Biochemist: The target is a bacterial DeoR C-terminal sensor domain-containing protein.

Target sequence: MKNIDPKRYNLSSRTILRQIGKNNISIIVDRKSRIIMKDGQRIMKQAQAIHQINSNMKITVLTSAPVCSKTRAFLLEKNIFIKEL

Starting minibinder: NKKGRKKTDAEAYDAGRKLAGKLSPNMTAEDFDRTFGFFLDKGFSKSQAKIAMRTFMKNLLAKAKREKKNDPAAIKELENAMAKMEKKLN

The two are predicted to dock like this:
């Protein structure tokens, strides 16, 4: 696992990215509060920024937070899978 | 939020086909587990989720063969992940 400078993808410096494999990057969301649809929309925009640079990048979200089921489904339909820390 | 009327087998086929159109064939066995859960969360019965899942995998593999025809190792990895899911569906 390798930390990636989010500026490479035109993302805020607060964004935590880890390279998992050649075309596999994780967005780390380390918080206690539930991930809701507002968060899902923000994550989708972050993924879009990554895909602007590498359209073949597989994107996962790594989080210990509970995730609202509608938000999980929304992200999956955008090819973004959620994985537990 | 609201569940509509009971889902049909035809809707399960359609859901599987449409999702394969949206997703990259770059998927692991774990991703397939999560996709099965997605169909159950949509309100399909277990039987219908199996229909959706098999349709999804069939269409995703066809997509992979078109897009990655010069990468047989990637296709083999995908087939292996699908085989693991297929064992769980039986």
């Amino acid at each position: 696992m390798k930390n990636i400078d989010p500026k490479r993808y035109n993302l805020s410096s607060r964004t935590i990215l880890r390279q998992i494999g050649k075309n596999n990057i994780s967005i780390i969301v380390d918080r206690k509060s539930r991930i809701i649809m507002k968060d899902g929309q923000r994550i989708m925009k972050q993924a879009q920024a990554i895909h602007q640079i590498n359209s073949n990048m597989k994107i996962t979200v790594l989080t210990s937070a509970p995730v609202c089921s509608k938000t999980r489904a929304f992200l999956l339909e955008k090819n973004i899978f959620i994985k537990e820390l | 939020n609201k569940k509509g009327r009971k889902k049909t087998d035809a809707e399960a086929y359609d859901a599987g086909r449409k999702l394969a159109g949206k997703l990259s064939p770059n998927m692991t066995a774990e991703d397939f587990d999560r996709t099965f859960g997605f169909f159950l969360d949509k309100g399909f019965s277990k039987s219908q989720a199996k229909i959706a899942m098999r349709t999804f995998m069939k269409n995703l593999l066809a997509k992979a063969k078109r897009e990655k025809k010069n990468d047989p190792a990637a296709i083999k990895e995908l087939e292996n992940a699908m085989a693991k899911m297929e064992k769980k569906l039986n």

Structural biologist: Every structure, and every gain, loss or lack of effect, is a computational estimate rather than a measurement.

Biochemist: What happens with K22→Q, D31→L and F38→L in the binder?

Structural biologist: They are predicted to destabilize the complex greatly. In the starting design, K22 in helix 1 forms a salt bridge with target E77. In helix 2, D31 pairs with target K58, and F38 rests against target A73, L76 and E77. The variant has no reliable pose, but losing both charges and the ring is a plausible cause.

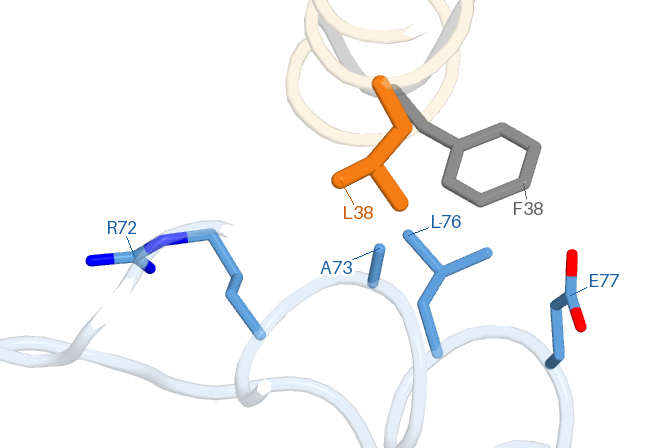
F38→L overlaid on the earlier pose near target A73, L76 and E77, with the old side chain gray, the new one orange and target residues blue. Here and below, any dashes link polar atoms that lie close in one sampled model; the text goes by what most predictions agree on, which may be fewer bonds.

Biochemist: And L23→F, E30→D and N59→D?

Structural biologist: A large destabilization is predicted, with no dependable pose. The binder's loop residue L23 lies against target E77 and N79, where a ring may fit poorly. Shortening E30 in helix 2 could break its salt bridge to target K83. Binder N59, in helix 3, has no steady contact to lose.

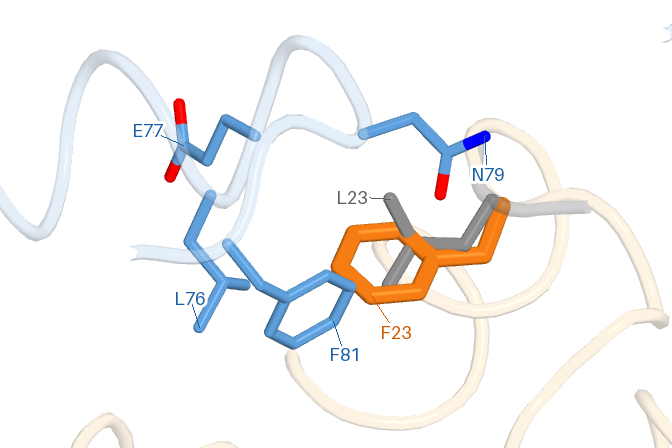
L23→F overlaid on the earlier pose, beside target E77 and N79.

Biochemist: What about D14→A with F38→Y?

Structural biologist: This pair is predicted to stabilize the complex greatly, and the variant becomes the working design. Tyrosine keeps the ring's packing against target A73, L76 and E77 while adding a hydrogen bond to that glutamate. This is the likelier explanation, since position 14 in helix 1 makes no lasting contact before or after, but the changes come together.

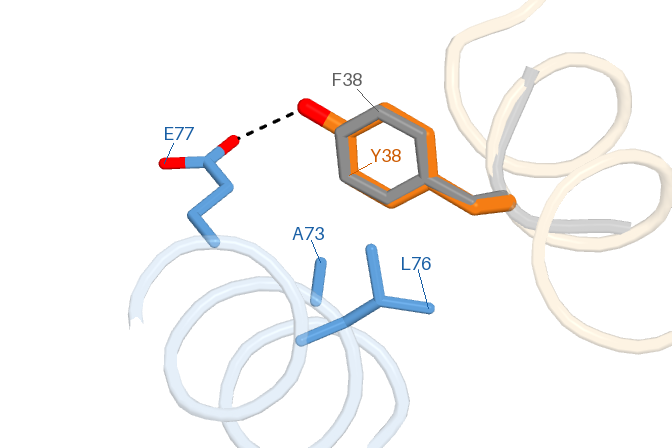
F38→Y with target A73, L76 and E77.

Biochemist: How do L19→V and K22→R fare?

Structural biologist: They are predicted to destabilize the complex sharply. Both sit in helix 1, where L19 touches target L76 and E77, and K22 pairs with that same glutamate. Valine may fall short, and arginine keeps the charge in a different shape, but the variant's placement is too uncertain to tell.

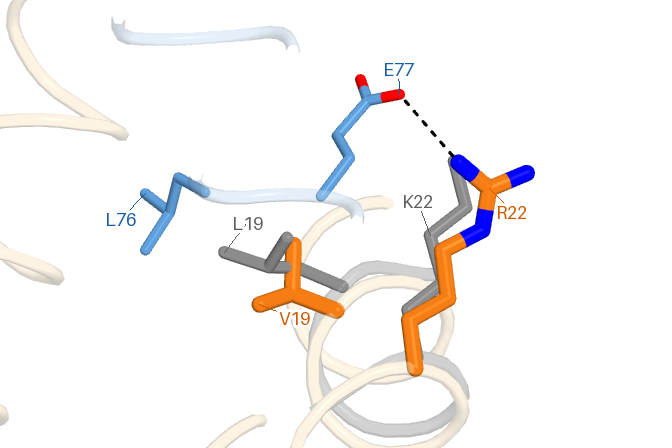
L19→V and K22→R with target L76 and E77.

Biochemist: What do N26→D, T28→D and R34→I do?

Structural biologist: They are predicted to stabilize the complex, and all three join the working design. In helix 2, isoleucine gives up arginine's hydrogen bond to the target's I82 backbone, but still covers target F81 and K83 without putting a positive charge beside that lysine. In the loop, D26 keeps the backbone hydrogen bond to target K58. Target K83 gains salt bridges from binder D28 and D31, plus packing from E30. Better charge matching probably explains the combined effect.

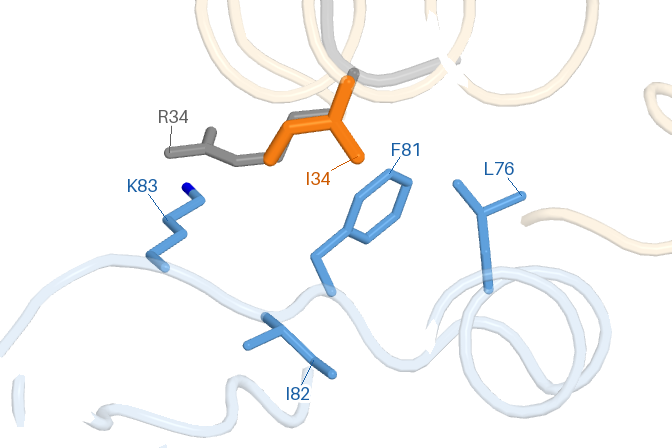
R34→I with target F81, I82 and K83.

Biochemist: Suppose the changes are E30→Y and T35→R?

Structural biologist: The prediction is a much less stable complex, without a trustworthy pose. Tyrosine cannot replace E30's salt bridge to target K83. T35, also in helix 2, only grazes target L76 and F81, and a long, charged arginine may suit that nonpolar patch poorly.

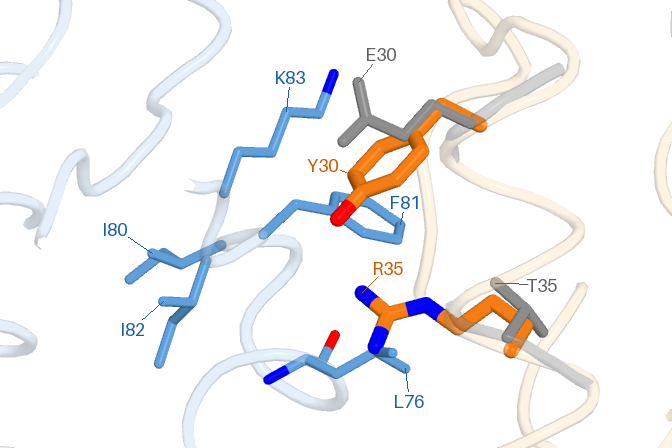
E30→Y and T35→R overlaid on the earlier pose, near target L76, F81 and K83.

Biochemist: What of E30→Q, I34→S and Y38→G?

Structural biologist: Together they are predicted to destabilize the complex severely, leaving the pose unresolved. They remove a charge facing target K83, the hydrocarbon on target F81 and the ring on target A73, L76 and E77. Glycine may also loosen helix 2.

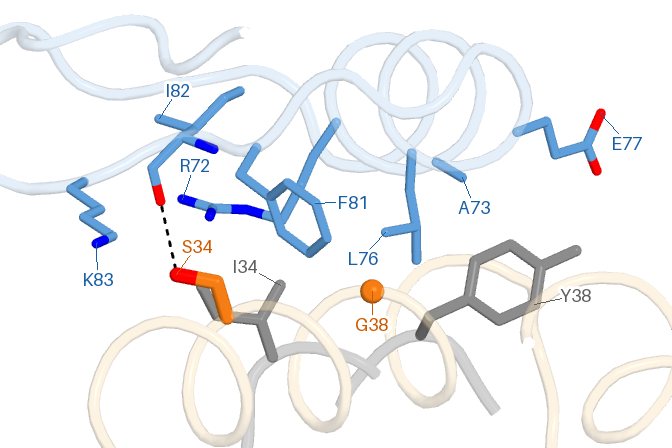
I34→S and Y38→G with target A73, L76, E77, F81 and K83.

Biochemist: And L23→T, D31→L and Y38→S?

Structural biologist: Strong destabilization is predicted. In the working design, L23 contacts target L76 and N79, while D31 bridges target K58 and K83. No clear pose emerges, but leucine cannot make those bridges, and the smaller threonine and serine probably sacrifice packing.

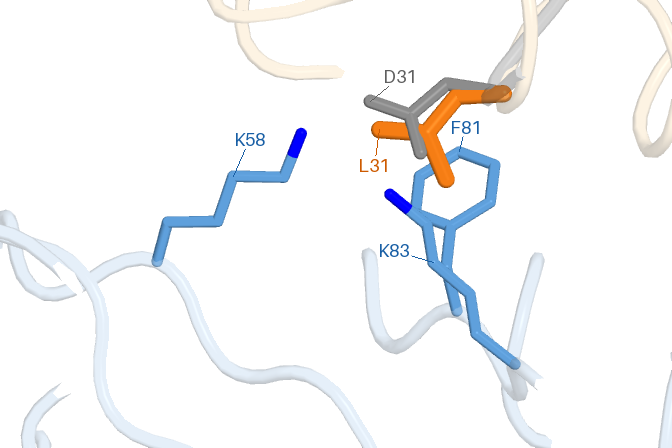
D31→L overlaid on the earlier pose, beside target K58, F81 and K83.

Biochemist: How about K22→R, L23→N and Y38→R?

Structural biologist: These are predicted to destabilize the complex greatly. Either arginine could in principle pair with target E77, as binder K22 does, yet no convincing arrangement appears. Losing the leucine and tyrosine surfaces around target L76 may outweigh any added attraction.

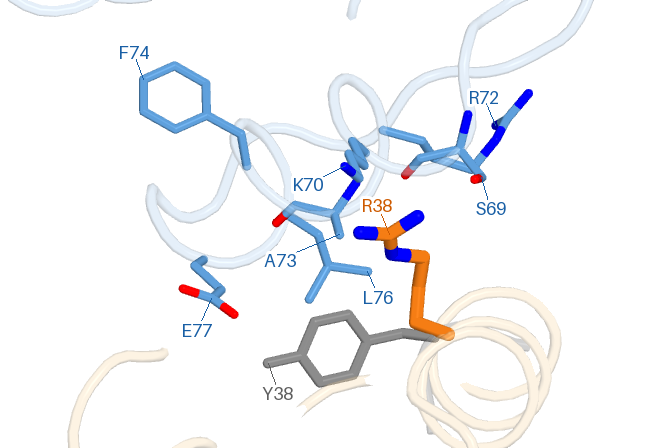
Y38→R overlaid on the earlier pose, near target A73, L76 and E77.

Biochemist: What follows from D41→N and K42→V?

Structural biologist: Predicted stability stays about the same, so the working design is kept. In helix 2, N41 turns a glancing contact with target S69 into packing and a hydrogen bond to its backbone. V42 loses the salt bridge to target E77 and only brushes target A73. Binder L19 also loses target L76, and binder D28 its bridge to target K83. Gains and losses may cancel.

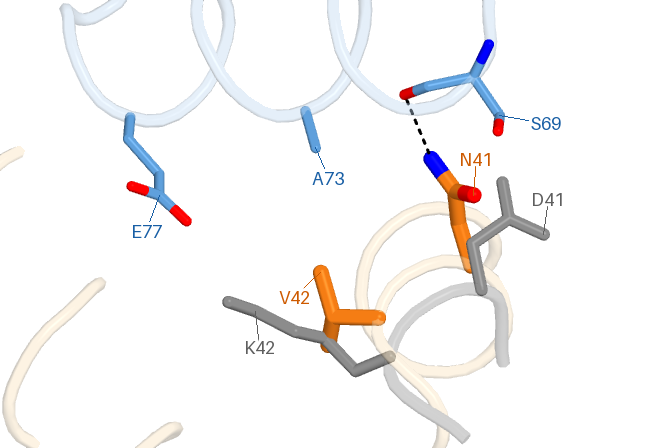
D41→N and K42→V with target S69, A73 and E77.

Biochemist: And E30→D with T35→L?

Structural biologist: The pair is predicted to destabilize the complex substantially. L35 does settle against target L76 and F81, but binder L23 loses its contact with that leucine. The shorter D30 scarcely reaches target K83, and the salt bridges from binder positions 28 and 30 disappear. The new packing apparently cannot compensate.

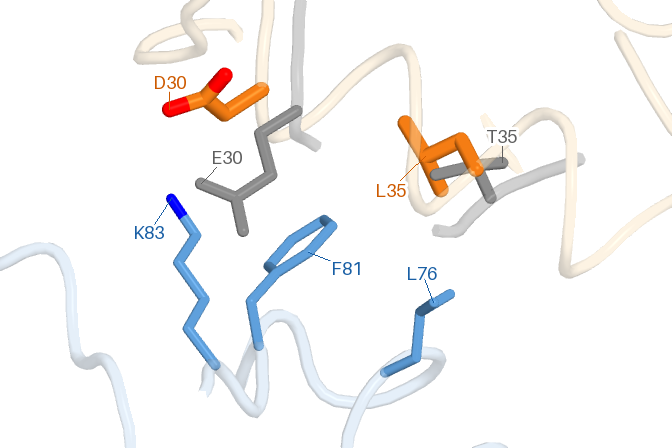
T35→L and E30→D with target L76, F81 and K83.

Biochemist: What if E30→D comes with I34→D?

Structural biologist: A large loss of stability is predicted. D34 still touches target F81 and gains a salt bridge to target R72, but positions 30 and 34 both largely let go of target K83. Binder L23 gains target F81, while binder L19 loses target E77. Placing a carboxylate against an aromatic ring may add to the cost.

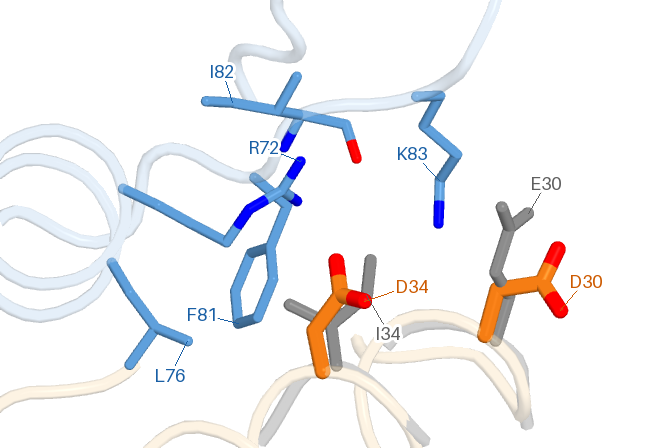
I34→D and E30→D with target R72, F81 and K83.

Biochemist: What do L19→F, S24→D and A64→F give?

Structural biologist: They are predicted to destabilize the complex heavily, with no settled pose. Phenylalanine may crowd L19's place against target L76 and E77. Binder S24, in the loop, merely skims target N79, and binder A64 in helix 3 has no regular contact, so contacts say little about those two.

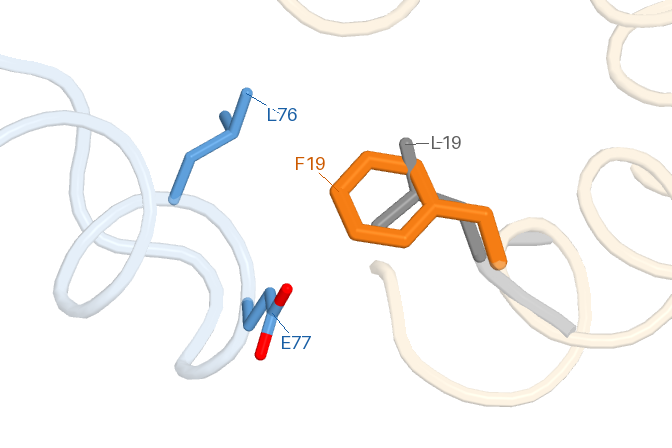
L19→F with target L76 and E77.

Biochemist: How does D31→Y with I34→E compare?

Structural biologist: It is predicted to destabilize the complex greatly. Y31 stays against target F81 but forfeits the bridges to target K58 and K83. E34 moves to target L76 and R72, pairing with the arginine. Target K83 also loses binder D28's bridge and E30's packing. Reaching the arginine seems a poor trade for the lysines.

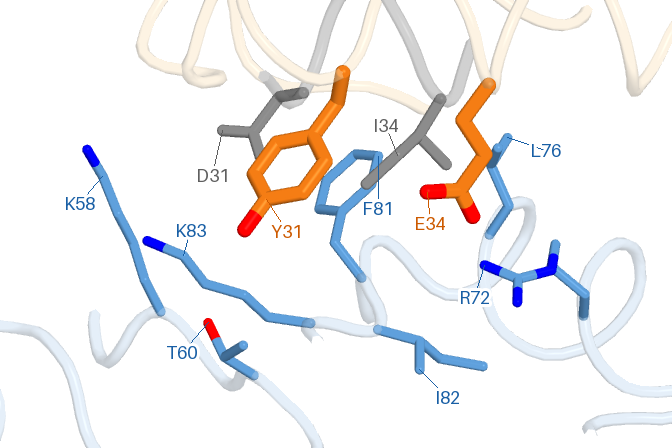
I34→E and D31→Y with target K58, R72, L76, F81 and K83.

Biochemist: And D31→N with I34→K?

Structural biologist: The complex is predicted to be far less stable, and its geometry is uncertain. Asparagine removes the charge shared by target K58 and K83, while lysine puts a positive charge where I34 meets target F81 and K83. Both plausibly spoil the charge match.

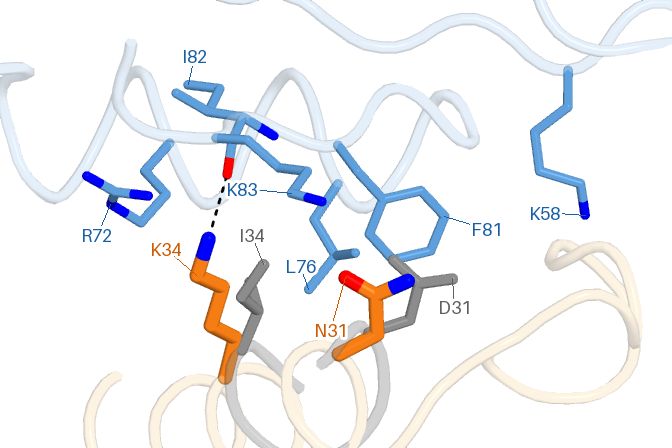
I34→K and D31→N with target K58, F81 and K83.

Biochemist: What about L19→R and T35→L?

Structural biologist: They are predicted to destabilize the complex strongly. R19 forms a salt bridge with target E77 and hydrogen bonds to target N79 and the L76 and E77 backbone. However, binder K22 and E30 lose their salt bridges, L23 shifts from target L76 to F81, and binder L35 makes no consistent contact. Arginine may be displacing existing interactions, though its effect is not isolated.

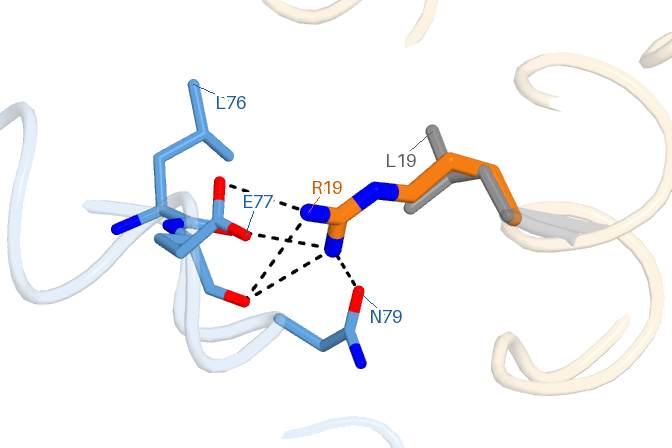
L19→R with target L76, E77 and N79, the old binder overlaid on the new pose.

Biochemist: What happens with D28→E, D31→S and K42→R?

Structural biologist: Severe destabilization is predicted, without a well-defined pose. Serine cannot replace D31's bridges to target K58 and K83. The other changes preserve charge but alter reach, which could disturb pairing with target K83 and E77.

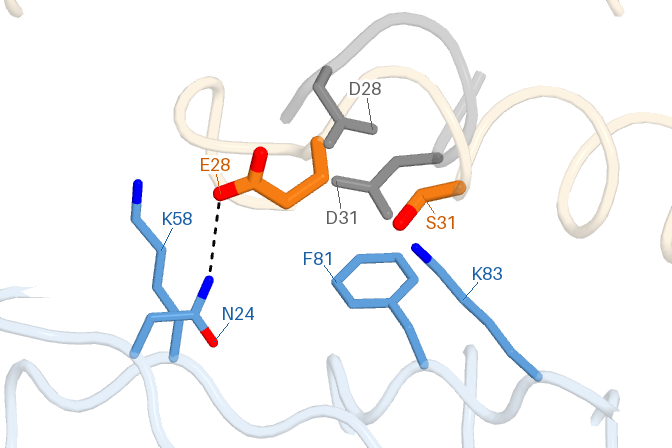
D31→S and D28→E with target K58, F81 and K83.

Biochemist: And L23→Y, S24→D and E30→D?

Structural biologist: These are predicted to destabilize the complex greatly. Tyrosine may be too bulky for L23's spot against target L76 and N79, D24 adds a charge nearby, and D30 may fall short of target K83. With no reliable pose, these remain inferences.

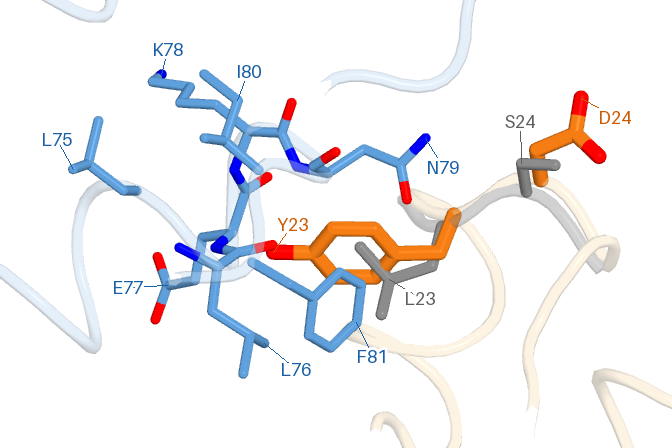
L23→Y and S24→D overlaid on the earlier pose, near target L76, N79 and F81.

Biochemist: Which design comes out best overall?

Structural biologist: The working design carrying D14→A, N26→D, T28→D, R34→I and F38→Y, which is predicted to form a far more stable complex than the start, with a confidently modelled interface.

Its sequence: NKKGRKKTDAEAYAAGRKLAGKLSPDMDAEDFDITFGYFLDKGFSKSQAKIAMRTFMKNLLAKAKREKKNDPAAIKELENAMAKMEKKLN

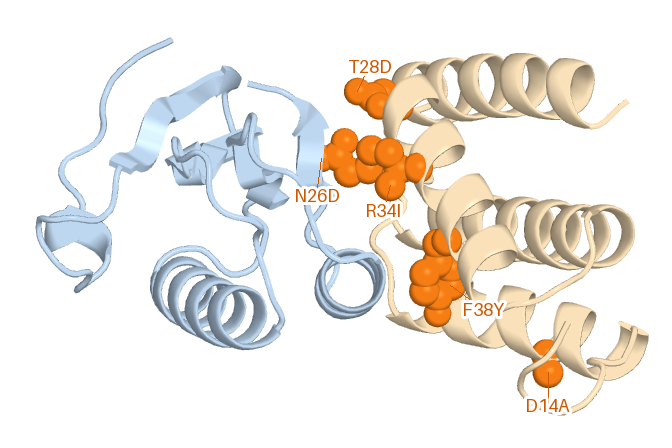
The whole complex, with the target pale blue, the binder pale orange and side chains that differ from the start as orange spheres.

Biochemist: So what does this target want from a binder?

Structural biologist: The predictions favor nonpolar packing flanked by matching charges. Around the target helix bearing A73, L76 and E77, they favor binder leucines at 19 and 23 and a tyrosine at 38 that both packs and hydrogen bonds. Binder K22 and K42 pair with target E77, although the second appears replaceable alongside D41→N.

On the target's strands, they favor a nonpolar binder residue such as I34, joined by M27, against target F81. Acidic binder residues D28, E30 and D31 surround target K83, with glutamate's length apparently useful at 30. Target K58 takes a salt bridge from binder D31 and a backbone hydrogen bond from D26.

The predictions disfavor variants that remove the charge at 31 or the ring at 38, put a charge at 34, or replace the two leucines, and new contacts tend not to repay the loss of established ones. Since every variant combines changes, each preference for a single position is an inference.